# Side-chain swaps in a nanobody designed against plant LSm4

The target was LSm4 from flowering plants, a subunit of the ring-shaped LSm complexes that act in RNA processing.

Target sequence, possibly a single domain of the protein: MLPLSLLKTAQGHPMLVELKNGETYNGHLVNCDTWMNIHLREVICTSKDGDKFWRMPECYIRGNTIKYLRVPDEVIDKVQEETSKSRSGLS

Starting nanobody sequence: QVQLQESGGGLVAAGGSLRLSCAASGNLALFSTVGWYRQAPGKERELVASIYGNTDTDYADSVKGRFTISRDNAKNTVYLAMASLKPEDTAVYYCAALRVIVRRGGGIIIGLTDYWGQGTQVTVSS

Predicted complex (target, then binder):
């Protein structure tokens, strides 16, 4: 499975984005593209040391600044469920 | 560990053509996204063309219909065929690739690693 289908299933779910510079962004995934450029809404940005916080209504994060993303385990369940429903929807 | 090396740049008259190549030192099939960026003097780097997976291509509006990206996994090479070149296409062209690794551990962790070549100069004279 290519990563974009996992991320498209994650739309509307909470997401953590850790940047290469150590800042983290917690928000809800609105959209993403094939370079993993990320659009978040209802965002809390946390400094590298964890001692400062900023609230933002939304932000856009360039994929090349991202070290990793974290999404809830329940996203996996939705991917599996949609795969099963797609096959049974044919009958 | 993976290295990207561009070639095929040079000086060309307006209206001319060039084909850029990007050779990967490792297995190109491991990259979810490959593509070309460019940077003109005094300007920010911009995406020119990309392939997601093996077949899902995307192009900047400024190059649509003139440029074609392709990949040959057997040769570990990405190409950019450039036609109808204009002076505004003058830039250093960079090959880029994105590797994505998915693992479990307190949720689903999606690790991103991007790789960049050193760049090849394309100069289009009027």
């Amino acid at each position: 499975m290519l990563p974009l289908s996992l991320l498209k299933t994650a739309q509307g779910h909470p997401m953590l984005v850790e940047l290469k510079n150590g800042e983290t962004y917690n928000g809800h995934l609105v959209n993403c593209d094939t370079w993993m450029n990320i659009h978040l809404r209802e965002v809390i940005c946390t400094s590298k040391d964890g001692d400062k916080f900023w609230r933002m209504p939304e932000c856009y994060i360039r994929g090349n600044t991202i070290k990793y993303l974290r999404v809830p385990d329940e996203v996996i369940d939705k991917v599996q469920e949609e795969t099963s429903k797609s096959r049974s929807g044919l009958s | 560990q993976v290295q990207l090396q561009e070639s095929g740049g040079g000086l060309v008259a307006a209206g001319g053509s060039l084909r850029l190549s990007c050779a990967a030192s490792g297995n190109l099939a491991l990259f979810s996204t490959v593509g070309w960026y460019r940077q003109a003097p005094g300007k920010e780097r911009e995406l020119v063309a990309s392939i997601y997976g093996n077949t899902d291509t995307d192009y900047a509006d400024s190059v649509k219909g003139r440029f074609t990206i392709s990949r040959d996994n057997a040769k570990n090479t990405v190409y950019l065929a450039m036609a109808s070149l204009k002076p505004e296409d003058t830039a250093v062209y960079y090959c880029a690739a994105l590797r994505v690794i998915v693992r479990r551990g307190g949720g689903i962790i999606i690790g991103l690693t991007d790789y960049w070549g050193q760049g090849t100069q394309v100069t289009v004279s009027s």

The site on the target took in an N-terminal stretch and helix (L2 to L7), the T34 to M36 segment, G63 and N64, a strand (K67 to V71) and the helix beyond it (D73 to I76). Residues are numbered sequentially along each chain, not by an antibody scheme.

All structures were modelled, and each effect came from comparing predicted interfaces rather than from measurement. Each candidate carried one swap in the binder and was judged against the parent sequence, the best design up to that point.

## 1. I108T

Binder I108, in CDR3, lay against target L6, V71, V75 and I76 and shared a backbone hydrogen bond with V71. With threonine there, predicted affinity was essentially unchanged, and the parent sequence stayed.

T108 kept the V71 bond and the I76 contact but traded the other nonpolar contacts for hydrogen bonds to target D73. Elsewhere, binder R104 gained a salt bridge to target D77, while binder G105 and I110 lost contacts. Polar gains may have offset the losses.

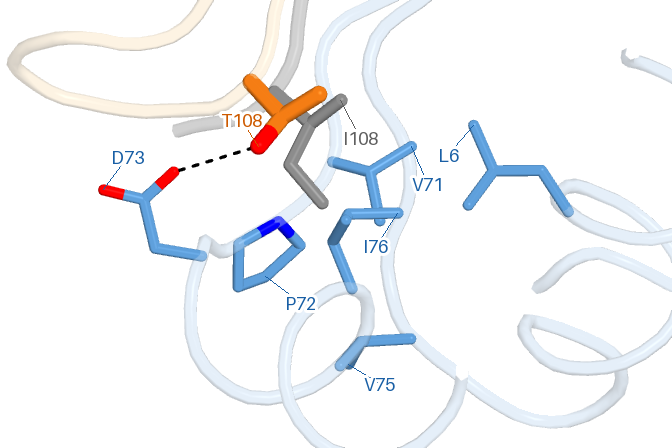
I108T near target L6, V71, D73, V75 and I76, with the old side chain gray, the new one orange and target residues blue. Only one of the repeated predictions is pictured each time, with dashes for its possible hydrogen bonds; the description keeps to bonds found in a majority of the models.

## 2. Y52L

In CDR2, binder Y52 touched target L2, P3, L4 and T34 and hydrogen-bonded to the L4 backbone. The leucine candidate was far less likely to bind, by the model, and was dropped.

The model could not place it reliably, so no new contacts could be read. Leucine lacks tyrosine's ring and hydroxyl, and either loss may have mattered.

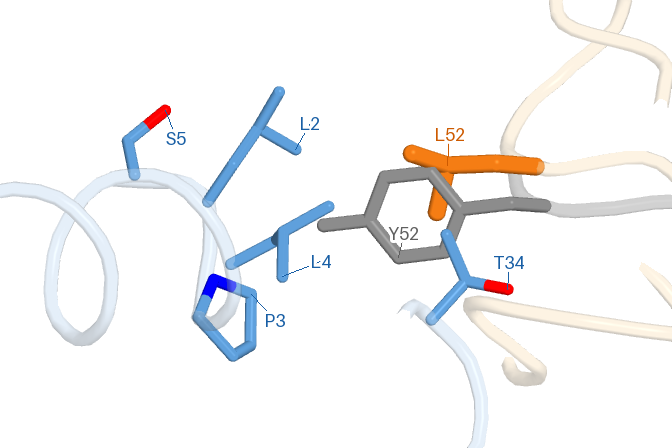
Y52L beside target L2 to S5 and T34.

## 3. G111D

Binder G111, in CDR3, only grazed target K67 and Y68. Aspartate raised predicted affinity, and this candidate became the parent sequence.

D111 made equally faint contact, so the contacts did not explain the gain. A negative charge near K67 might have helped, as might a less flexible backbone.

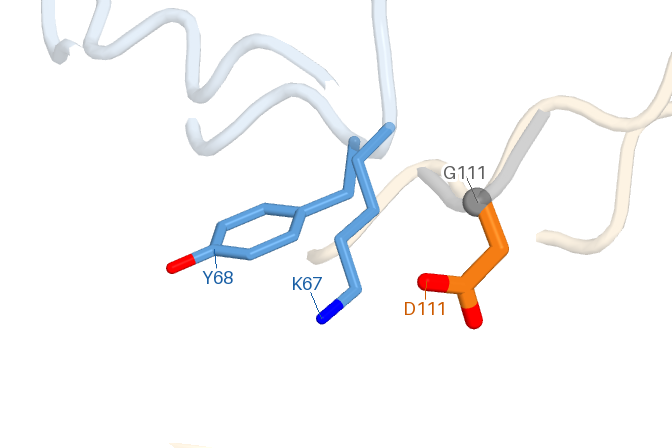
G111D with target K67 and Y68.

## 4. L98F

The CDR3 residue L98 rested on target W35 and M36. Phenylalanine in its place was predicted to bind much more weakly and was not kept.

No dependable binding geometry emerged. The larger, rigid ring may not have fitted a space suited to leucine's shape.

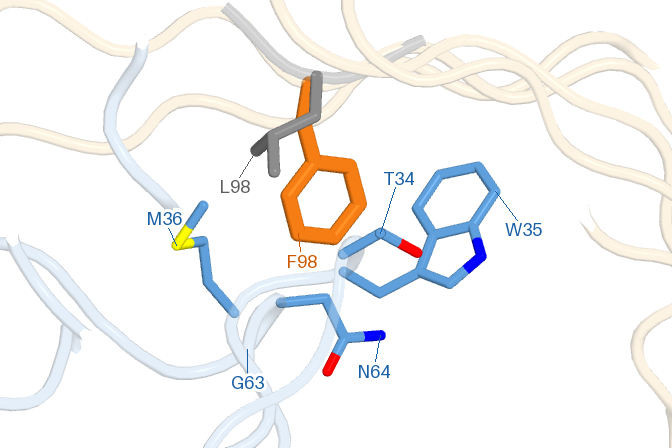
L98F among target T34, W35, M36, G63 and N64.

## 5. Y52I

This swap put isoleucine in place of the binder tyrosine that spanned target L2 to L4 and T34. Predicted affinity was far lower, leaving the parent sequence in place.

I52 reached only T34, and the hydrogen bond to L4 was gone. Binder T33 also lost its packing against T34. A new hydrogen bond from binder S50 to target W35 apparently could not make up for releasing the target's N-terminus.

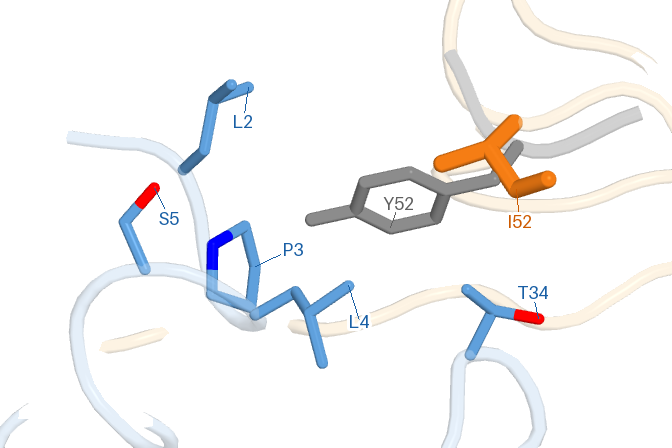
Y52I alongside target L2 to S5 and T34.

## 6. A96I

Binder A96, at the base of CDR3, set its methyl group against target W35. By the model, isoleucine made binding much less likely, and the swap was discarded.

I96 still met W35, but other binder residues lost packing: Y37 with W35, T33 with T34, and Y52 with P3. Isoleucine was probably too large here and pushed the surrounding contacts apart.

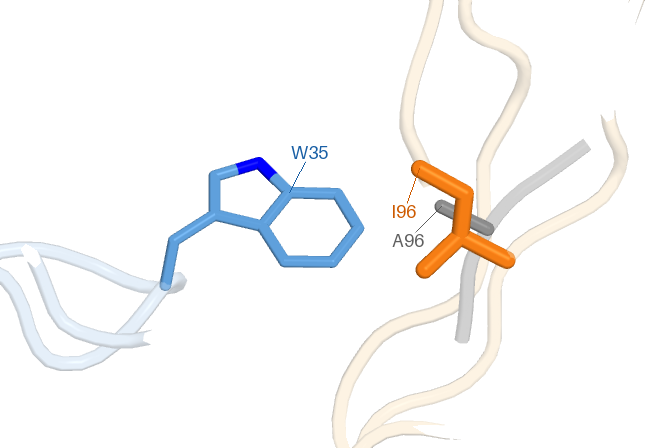
A96I next to target W35.

## 7. Y52P

Proline replaced binder Y52, the contact for target L2, P3, L4 and T34. The candidate was predicted to bind more weakly and was set aside.

P52 touched only T34, and binder T33 lost both its packing and its hydrogen bond to that residue. Loss of tyrosine's reach was again the likely cause, though the contacts did not show why proline cost less than leucine or isoleucine.

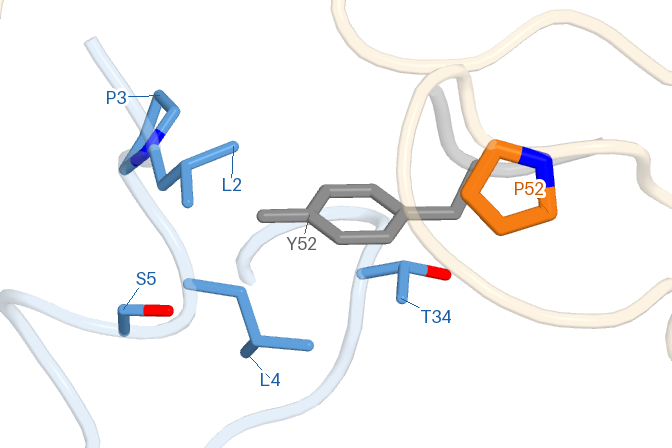
Y52P shown with target L2 to S5 and T34.

## 8. L98V

Binder L98, which bridged target W35 and M36, was shortened to valine. Predicted affinity fell sharply, so leucine stayed.

V98 kept W35 but no longer reached M36. With both a larger and a smaller residue faring badly, the position seemed to need a close fit as well as a nonpolar side chain.

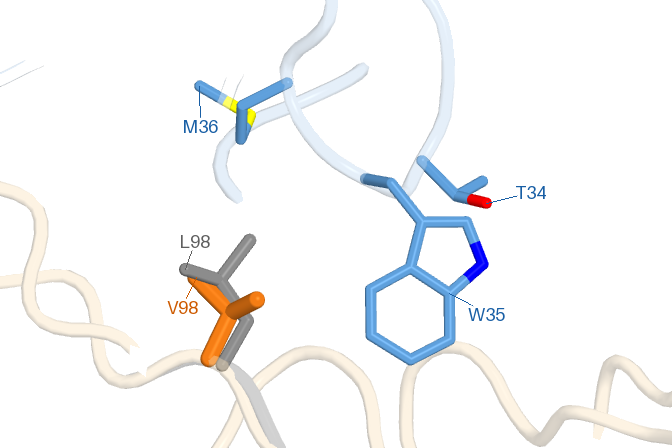
L98V facing target T34, W35 and M36.

## 9. S32V

In CDR1, binder S32 sat against target P3. The valine candidate was predicted to bind more tightly and became the parent sequence, now carrying G111D and S32V.

V32 also lay against P3, while binder Y52 gave up its own contact with that residue. A nonpolar side chain plausibly suited the proline ring better than serine's hydroxyl did.

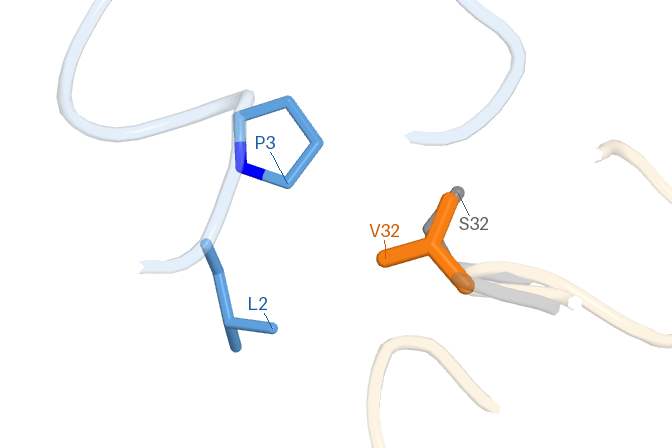
S32V near target L2 and P3.

## 10. Y52L

With V32 present, binder Y52 touched target L2, L4 and T34 and still bonded to the L4 backbone. Leucine, tried in this background, gave much lower predicted affinity and was rejected.

L52 contacted L4 and T34 but lost L2 and the hydrogen bond, and binder V32 came away from P3. Nonpolar contact alone did not appear to replace tyrosine.

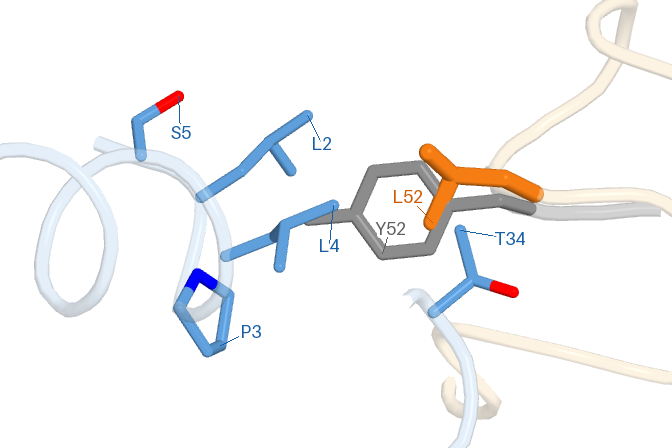
Y52L in the V32 background, with target L2 to S5 and T34.

## 11. D114F

Binder D114, late in CDR3, formed a salt bridge with target K20 and touched N64. Phenylalanine made the candidate more likely to bind, by the model, and joined G111D and S32V in the parent sequence.

F114 gave up the salt bridge and lay against W35, G63 and N64. Covering more of the tryptophan with an aromatic ring was probably worth more than the charge pair, since surface salt bridges compete with water.

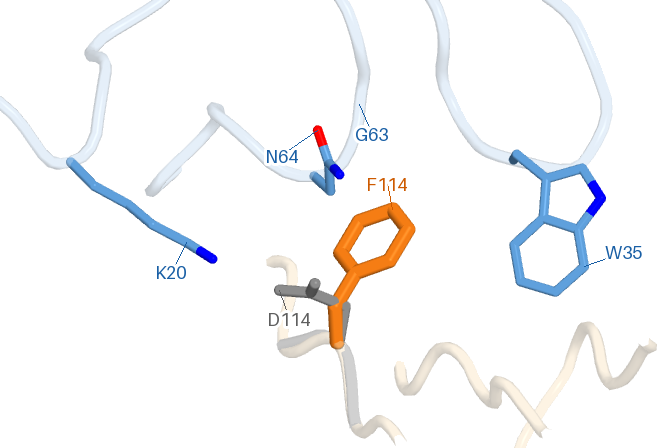
D114F with target K20, W35, G63 and N64.

## 12. L112D

In CDR3, binder L112 nestled against target M36 and I66 and shared a backbone hydrogen bond with K67. With aspartate, predicted binding was far weaker, and the parent sequence was retained.

The nanobody shifted on the target, leaving D112 only brushing K20. Binder I108 lost its packing and backbone bond with V71, and binder V102 left L6. A charge was probably too costly to bury in this nonpolar spot, which unsettled the loop's pairing with the target strand.

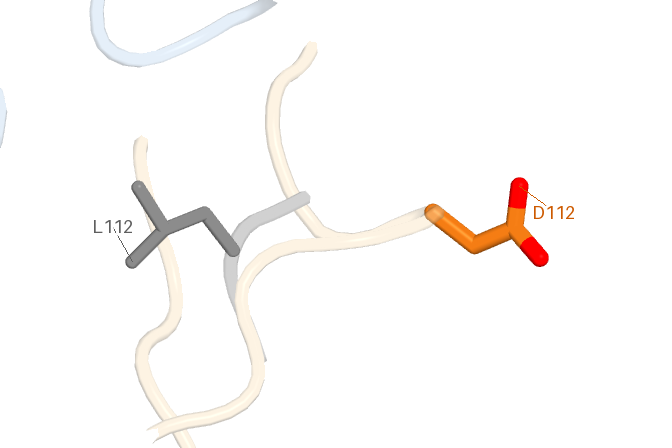
L112D with the old binder laid onto the new pose, where no target residue is near enough to draw.

## 13. G107D

Binder G107, in CDR3, made glancing contact with target R70, V71 and D73. Aspartate left predicted affinity about level and was not carried forward.

D107 lay against R70 and V71, and binder R104 picked up target I76. However, binder G105 and G106 lost their backbone hydrogen bonds to R70, and I108 lost target V75. These changes seemed to cancel.

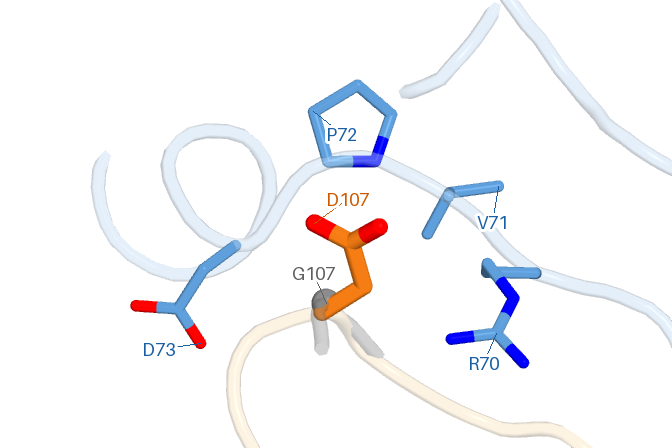
G107D beside target R70, V71, P72 and D73.

## 14. A96V

Valine replaced the binder alanine that touched target W35. The candidate was about as likely to bind as the parent sequence, by the model, so alanine remained.

V96 met W35 without the surrounding losses seen with isoleucine. There appeared to be room for valine but little beyond it, although the parent sequence had changed between the two tests.

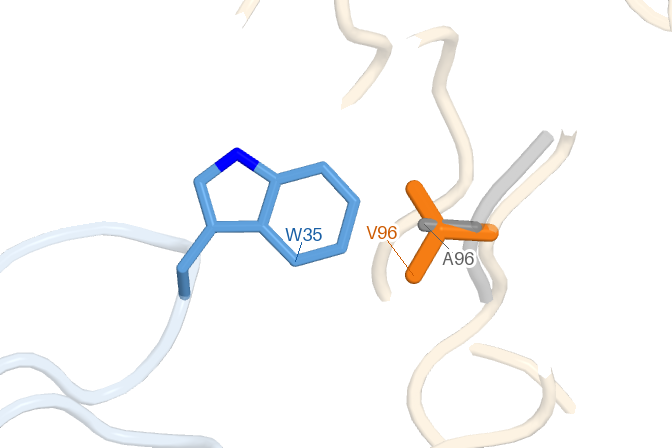
A96V against target W35.

## 15. L98I

Binder L98, in contact with target W35 and M36, was changed to its isomer isoleucine. Predicted affinity was lower, and the swap was not adopted.

Like valine, I98 held W35 and missed M36. Binder R104 gained target I76, but V102 lost target L6 and I108 lost target D73. Since size was unchanged, leucine's branching farther from the backbone was probably what let it reach M36.

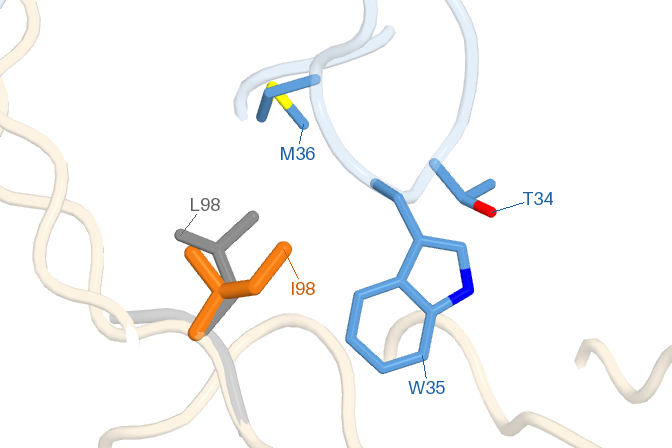
L98I with target T34, W35 and M36.

## 16. Y52I

Binder Y52, still touching target L2, L4 and T34, was swapped for isoleucine in the current parent sequence. The model predicted much weaker binding, and tyrosine was kept.

I52 again touched only T34. Binder V32 moved from target P3 to L4, and binder S50 bonded to target W35, but neither appeared to compensate for tyrosine's lost reach and hydrogen bond.

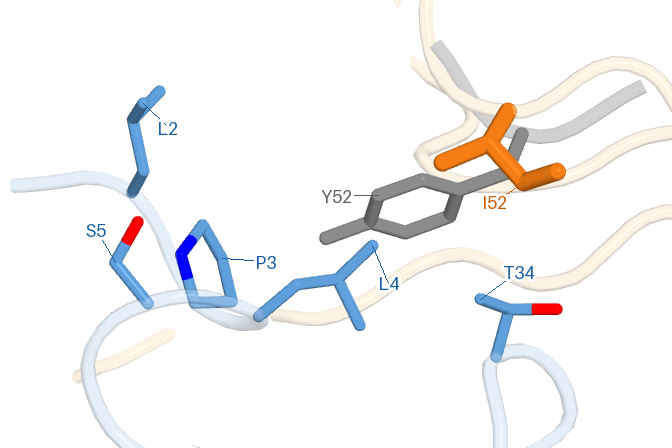
Y52I in the F114 background, near target L2 to S5 and T34.

## Final design and what the predictions favor

The best design combined S32V, G111D and D114F. It was predicted to bind far more tightly than the starting nanobody, with a confidently modelled interface.

Final sequence: QVQLQESGGGLVAAGGSLRLSCAASGNLALFVTVGWYRQAPGKERELVASIYGNTDTDYADSVKGRFTISRDNAKNTVYLAMASLKPEDTAVYYCAALRVIVRRGGGIIIDLTFYWGQGTQVTVSS

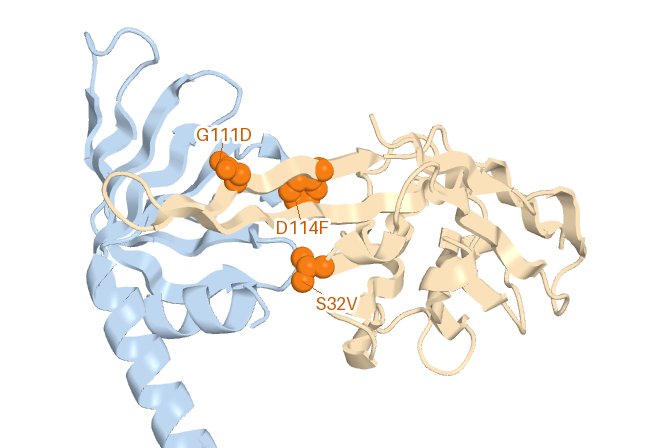
The final complex, with the target pale blue, the binder pale orange and side chains that differ from the start as orange spheres.

The predictions favored a close-fitting, largely nonpolar enclosure around target W35, built from binder T33, Y37, L47, S50, A96, L98 and F114. Within it, position 96 did best with alanine or valine, 98 with leucine reaching target M36, and 114 with phenylalanine over aspartate. At the target's N-terminus, they favored tyrosine at binder 52, bonded to the L4 backbone, and valine at 32 against P3.

Along the target strand, binder I108, I110 and L112 paired through their backbones with V71, L69 and K67, while their side chains covered nonpolar surface. Polar residues were acceptable at some places in this loop: aspartate was favored at 111, while aspartate at 107 and threonine at 108 were neutral.

The predictions argued against a negative charge at binder 112, isoleucine's bulk at 96, a change of size or branching at 98, and aliphatic replacements for Y52.